# Design review: a minibinder for a DUF6993 domain-containing protein

The target is a DUF6993 domain-containing protein from Microbacteriaceae.

Target sequence: MRSSRLFAPVALVAALALAGCSSEEAQPPAETTAAAEPTQAAPAAFVPGGTASDNKPIFDETNLQTIATNGSASSVEFVDALSGIGFDKAAMEVTFDRTNVDLEADYIIVSVKIGEECLVGQRGPRGYTSDIVAPVSTGKCLIGLTQPITW

Starting binder sequence: QSLEEELEENFEKFEKKYGTEVFEKFAEIFEKEIEKHIEKSDDREKLEILLTQLDATLQLYSKQ

Modelled complex:
Amino acid sequence: MRSSRLFAPVALVAALALAGCSSEEAQPPAETTAAAEPTQAAPAAFVPGGTASDNKPIFDETNLQTIATNGSASSVEFVDALSGIGFDKAAMEVTFDRTNVDLEADYIIVSVKIGEECLVGQRGPRGYTSDIVAPVSTGKCLIGLTQPITW
Amino acid sequence: QSLEEELEENFEKFEKKYGTEVFEKFAEIFEKEIEKHIEKSDDREKLEILLTQLDATLQLYSKQ
Repeated sequence: MRSSRLFAPVALVAALALAGCSSEEAQPPAETTAAAEPTQAAPAAFVPGGTASDNKPIFDETNLQTIATNGSASSVEFVDALSGIGFDKAAMEVTFDRTNVDLEADYIIVSVKIGEECLVGQRGPRGYTSDIVAPVSTGKCLIGLTQPITW
Repeated sequence: QSLEEELEENFEKFEKKYGTEVFEKFAEIFEKEIEKHIEKSDDREKLEILLTQLDATLQLYSKQ
């Protein structure tokens, strides 16, 4: 609770003031519920030589597009989509998409190492999440069972 | 509350979910890695990423 938040008289949050909500923004004049438009921002682009932060938008957009194209996308499909955008397969890792008893894996996790940072994206039962994290002790991005990227 | 308590709760959950034999195959390596990251204060994002990787690994190895 320390100060900062406390000082949150800037309750900004409260800030809502307006925000709350949203409603006030009434901006939604007829947002037309017509099927919530696909509100993704304009596509980001791959940034050659960029940092993990520079490339996270296109990394996430690419993974989300892979999921939208095939909700059961395979590990190969995630890797190929990222490679096709410009990410280096040699810097990637991906988990297996099938279990030892040939059931669809609940998670597929794909990573790209850029410098000393890892872009990690996770498709799981509750959807897609991602973050930028430091490499693990081996210098790689993932531990556990990963599928060799040999294609 | 604390990252160590969250780690213990998740380890108990995974062991119960996948069984002790499967859990023990991977628990040590993940625990060592997680402990290294949580030595820095409040690195909850890394904990959750690593816990998700453990869950995924256990599922792949399990016979479920």

Every binding outcome here is computed from a predicted structure, and neither structures nor outcomes are measured.

## 1. F30N

Relative to the starting sequence, F30N is predicted to disfavor complex formation. In binder helix 2, Phe30 rests against target Ile143 and Gly144. Asparagine still touches Ile143 and hydrogen-bonds to the Gly144 backbone, but binder Phe26 and Thr57 lose their packing against target Leu145. Polar contacts seem a poor substitute for the ring, and the starting design remains the parent sequence.

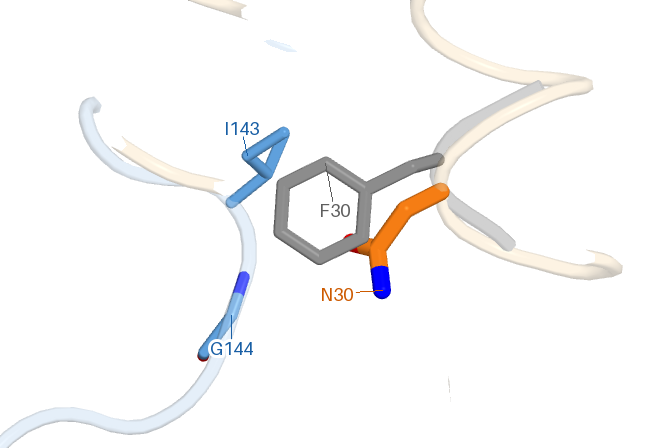
F30N is shown with the old side chain in gray, the new one in orange, and target Ile143 and Gly144 in blue. Throughout, dashed lines are the polar contacts of just the one model drawn; the text follows the consensus of the predictions, so the two can differ.

## 2. E33M/Q64I

With E33M/Q64I, the modelled complex weakens. Binder Glu33 hydrogen-bonds to both the backbone and side chain of target Ser137, whereas methionine keeps only the packing against target Val136 and Ile143. Terminal Gln64 hardly reaches the target, so the lost bonds are the likelier cause. Neither change is kept.

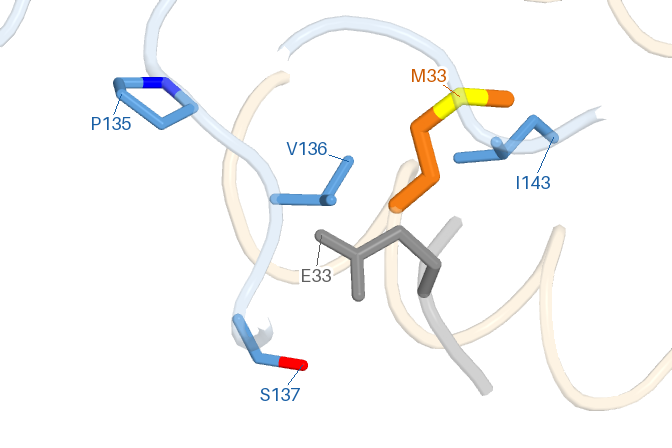
E33M is shown with target Pro135, Val136, Ser137 and Ile143.

## 3. F26L/Y61E/K63Y

Versus the parent sequence, the F26L/Y61E/K63Y candidate is predicted to be the weaker binder. Binder Leu26 no longer reaches target Leu145, binder positions 60 and 61 lose their backbone hydrogen bonds with target Asn100, and the new Tyr63 only grazes that residue. The effects cannot be separated, and all three changes are dropped.

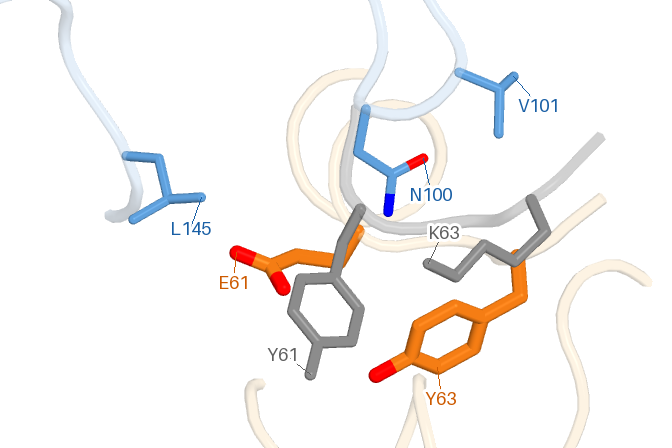
Y61E/K63Y is shown with target Asn100, Val101 and Leu145.

## 4. L60I

The predicted consequence of L60I is stronger binding. Near the end of binder helix 3, either side chain sits against target Phe96, Thr99 and Leu145, with the same backbone bond to Asn100. Isoleucine's branching may seat the helix better, since binder Leu50 now meets target Ile143 and binder Thr57 bonds to the Leu145 backbone. L60I is carried forward.

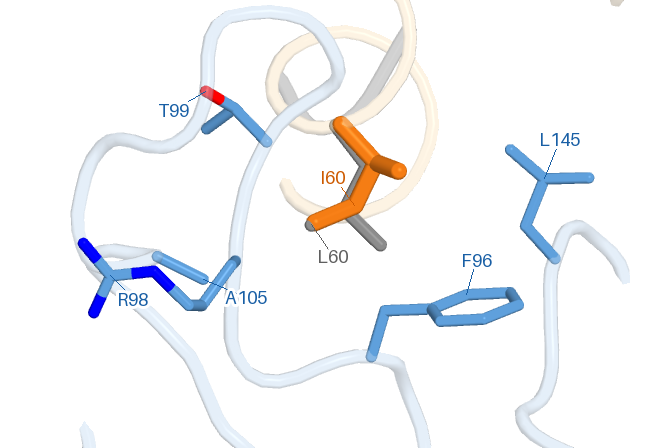
L60I is shown with target Phe96, Arg98, Thr99, Ala105 and Leu145.

## 5. E45K

E45K is expected to improve binding. Glu45, in binder helix 3, holds a negative charge close to target Asp131. Lysine lies against that aspartate instead, plausibly turning repulsion into attraction. The change joins the parent sequence.

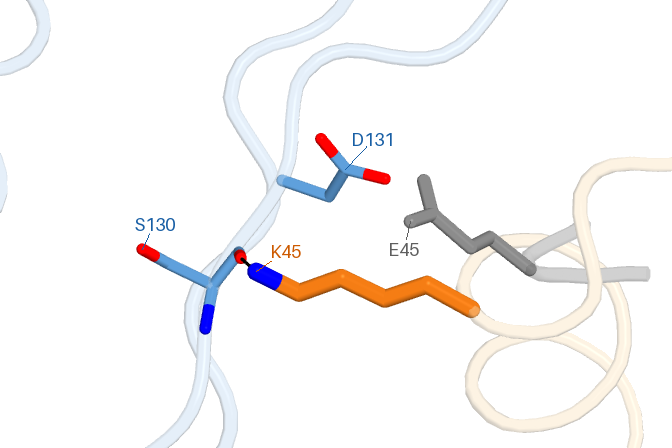
E45K is shown with target Ser130 and Asp131.

## 6. T57N/Q59E/I60N

For T57N/Q59E/I60N, predicted affinity is sharply down. Binder Asn57 preserves threonine's contacts, but Glu59 brings a like charge beside target Asp106, and binder Asn60 gives up packing against target Thr99 and Leu145. Repulsion and lost nonpolar contact may both contribute, despite new hydrogen bonds at position 60. The candidate is set aside.

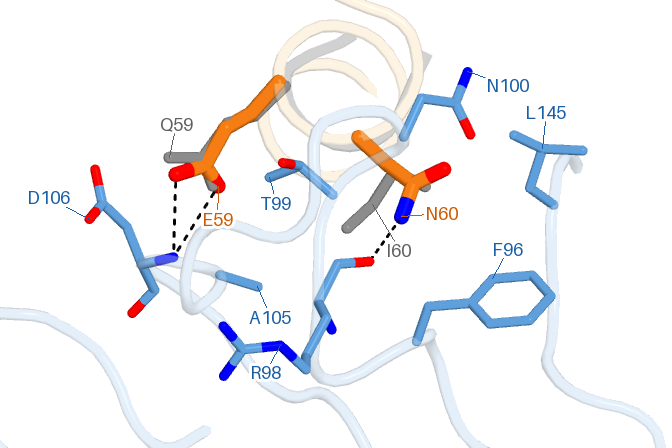
Q59E/I60N is shown with target residues including Phe96, Thr99, Asp106 and Leu145.

## 7. E33V/I60Q

Relative to the parent sequence, E33V/I60Q seems to strongly disfavor the modelled complex. Binder Val33 touches only target Ile143, losing Val136 and the bonds to Ser137. Binder Gln60 keeps isoleucine's neighbors and adds bonds to target Asn100, but places an amide against nonpolar Phe96 and Leu145. Either change could be costly, and neither is retained.

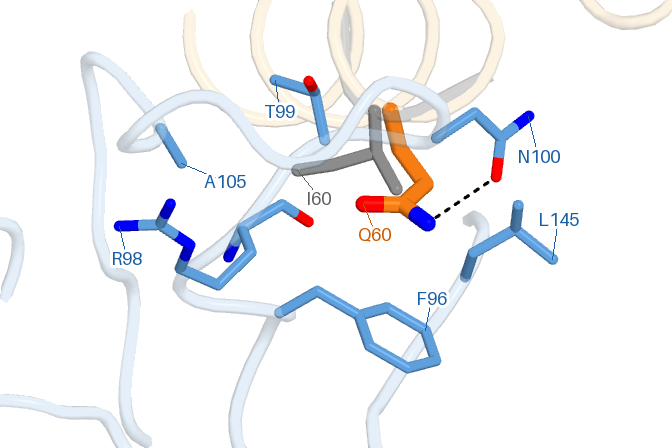
I60Q is shown with target residues including Phe96, Thr99, Asn100 and Leu145.

## 8. E33Q/I49T/Y61F

Owing to E33Q/I49T/Y61F, the predicted complex weakens greatly. Binder Gln33 loses the charge but still bonds to target Ser137, and binder position 49 remains a marginal contact. The binder's Phe61 loses the backbone bond to target Asn100, while target Leu145 loses packing from binder positions 26, 57 and 61. That loosening may matter, but no single change is isolated. The parent sequence stands.

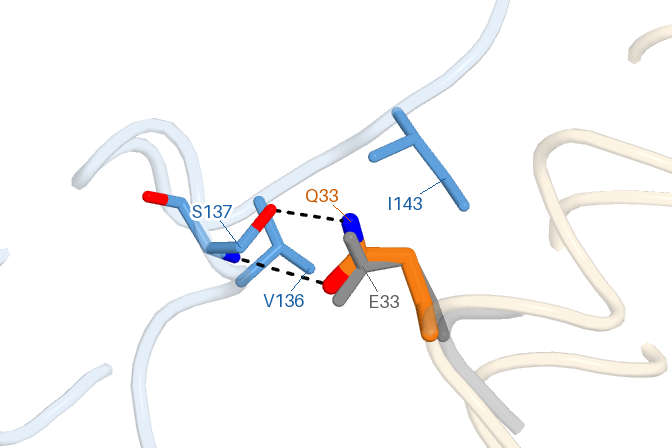
E33Q is shown with target Val136, Ser137 and Ile143.

## 9. T57N/Q59N

Versus the parent sequence, T57N/Q59N is computed to be the stronger binder. Binder Asn57 keeps the bond to the target Leu145 backbone, and the shorter Asn59 keeps those to target Asp106. Binder Asp55 gains packing and a hydrogen bond with target Tyr107, which may explain the improvement. Both changes are adopted, suggesting that Q59E, I60N or both account for candidate 6's decline.

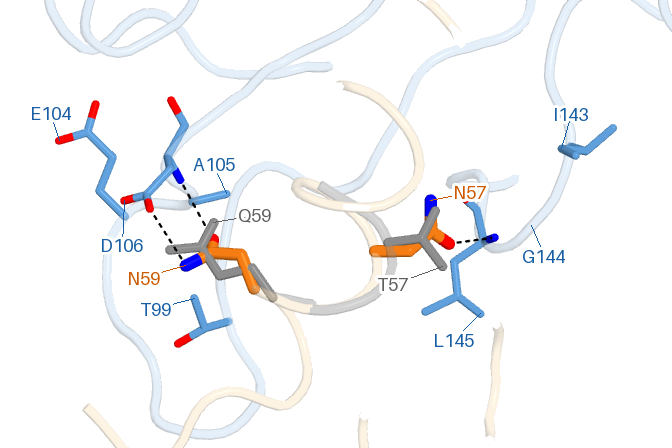
T57N/Q59N is shown with target residues including Asp106, Gly144 and Leu145.

## 10. E33M

The modelled consequence of E33M alone is much weaker binding. Methionine retains target Ile143 but loses Val136 and the Ser137 hydrogen bonds. The pose shifts, and binder Lys46 loses its hold on target Val133 and Ala134. Glu33 thus appears to help position the binder, and it stays.

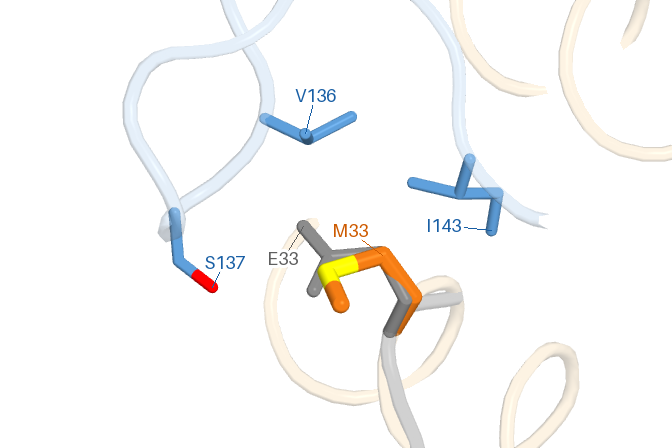
E33M is shown with target Val136, Ser137 and Ile143, with the old binder laid onto the new pose.

## 11. Q53N/A56S/K63N

Q53N/A56S/K63N is expected to improve binding. Binder Asn53 no longer reaches target Ile109 but keeps Leu142 and the bond to the Ile143 backbone. Binder Ser56 meets target Tyr107 as alanine does, and binder Asn63 stays peripheral. Elsewhere, binder Ile49 gains target Val120, and binder Tyr61 recovers its backbone bond to target Asn100 while leaving Leu145. The contacts single out no cause, and all three changes go forward.

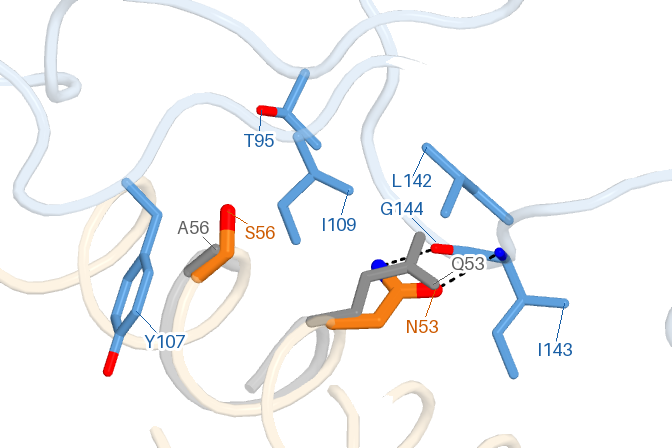
Q53N/A56S is shown with target residues including Tyr107, Ile109, Leu142 and Ile143.

## 12. E28D

For E28D, predicted affinity is essentially flat. This position in binder helix 2 keeps its charge and makes no lasting target contact with either side chain. The parent sequence keeps Glu28.

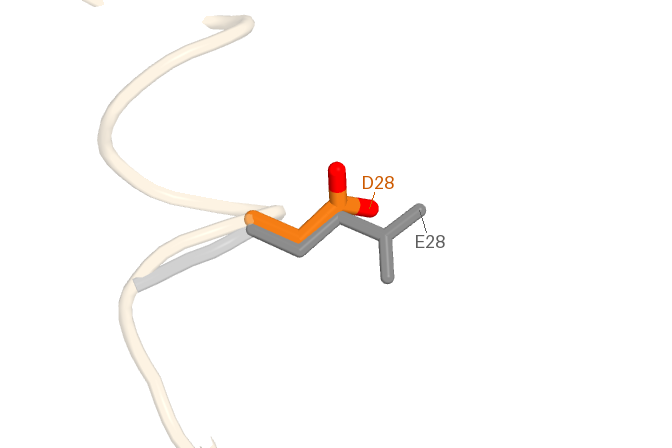
E28D is shown with no target residue close enough to draw.

## 13. E12Q/A27S

Relative to the parent sequence, E12Q/A27S is predicted to leave complex formation about the same. Both positions, in binder helices 1 and 2, lack consistent target contacts before and after. Neither change is carried forward.

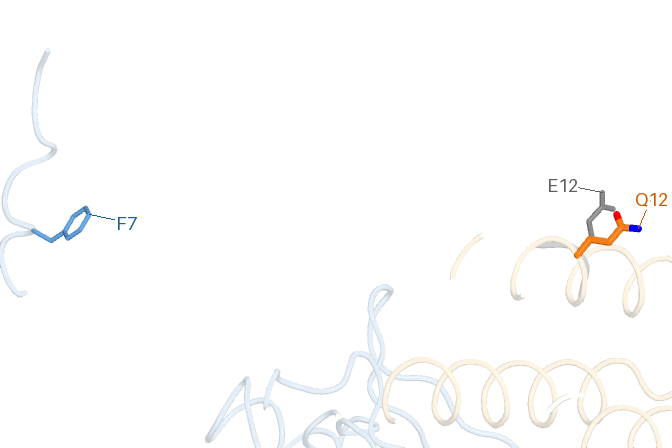
E12Q is shown with target Phe7.

## 14. L7V/L50M

Owing to L7V/L50M, the modelled complex strengthens. Binder Leu50 only brushes target Val136 and Ile143, whereas the longer, flexible methionine settles against Ile143. Binder Lys36 also gains contact with target Ser137. Binder position 7 lies outside the interface, making L50M the likelier contributor, though it is not tested alone. Both changes are kept.

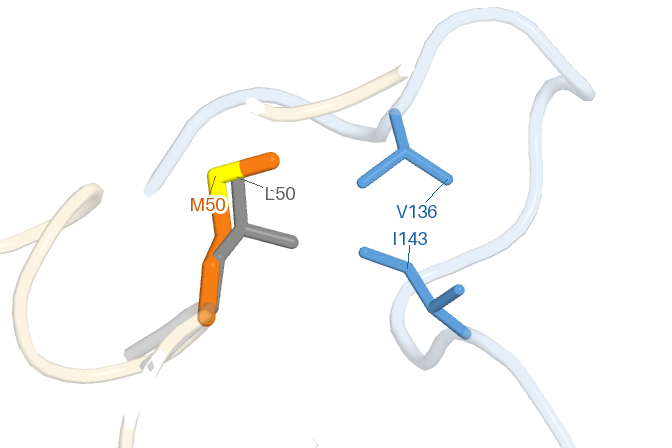
L50M is shown with target Val136 and Ile143.

## 15. I29E/H37M

Versus the parent sequence, I29E/H37M is predicted to be a far weaker binder. In the parent's helix 2, Ile29 lies against target Ile143, while binder His37 has no stable target contact. The candidate cannot be placed reliably, so its contacts are unknown. A charge beside Ile143 is a plausible but unproven cause, and both changes are discarded.

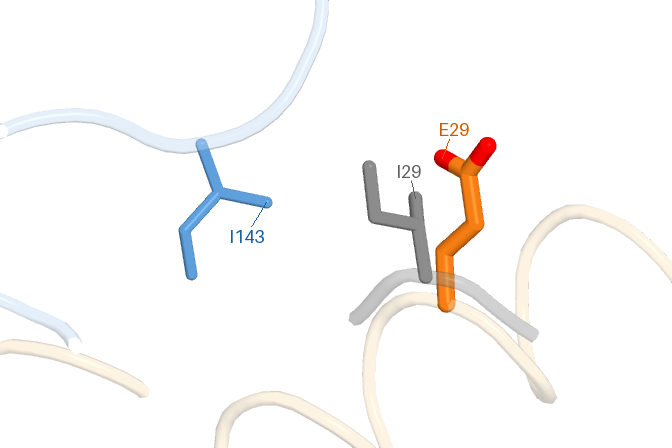
I29E is shown with target Ile143, with the candidate laid onto the parent's pose.

## 16. L54F

The expected consequence of L54F is preserved binding. Neither side chain at this helix 3 position engages the target steadily. Binder Phe30 gains contact with target Gly144 without evident benefit, so Leu54 stays.

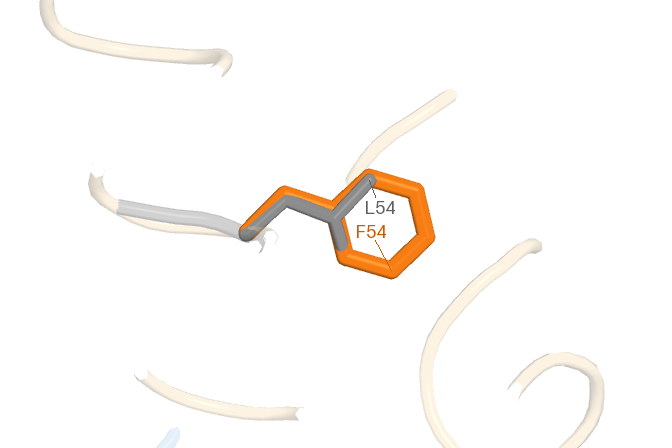
L54F is shown with no target residue near enough to draw.

## The resulting design

The best design is candidate 14, which carries L7V/E45K/L50M/Q53N/A56S/T57N/Q59N/L60I/K63N. It is predicted to bind far better than the starting sequence, with a confidently modelled interface.

Final binder sequence: QSLEEEVEENFEKFEKKYGTEVFEKFAEIFEKEIEKHIEKSDDRKKLEIMLTNLDSNLNIYSNQ

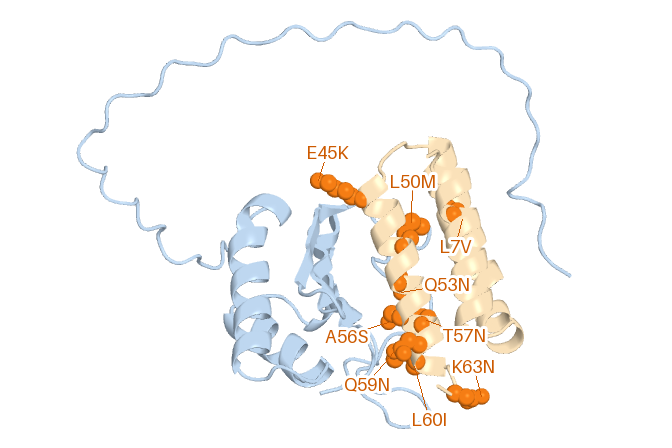
The final complex is shown with the target in pale blue, the binder in pale orange, and side chains that differ from the start as orange spheres.

## What this target wants from a binder

The predictions favor nonpolar cover for the target's hydrophobic loop residues. Binder Ile29, Phe30 and Met50 gather around target Ile143, and binder Phe26 covers target Leu145. Binder position 60, against target Phe96, does better with isoleucine than leucine.

They also favor specific polar partners, most clearly binder Glu33 for target Ser137 and binder Lys45, which forms a salt bridge with target Asp131 in the final model. Short amides suit binder positions 53, 57 and 59, bonding to the backbones of target Ile143, Leu145 and Asp106 respectively, although these changes are tested only in groups. Binder Thr52, Asp55 and Ser56 meet target Tyr107, and the binder backbone at positions 60 and 61 bonds to target Asn100.

The models argue against asparagine at binder position 30, methionine at 33 and an acid at 45. With less certainty, because the changes come in combination, they also disfavor acids at 29 and 59, amides at 60, other substitutes for Glu33, and replacing Phe26 or Tyr61. Candidates changed only outside the interface bring no predicted gain.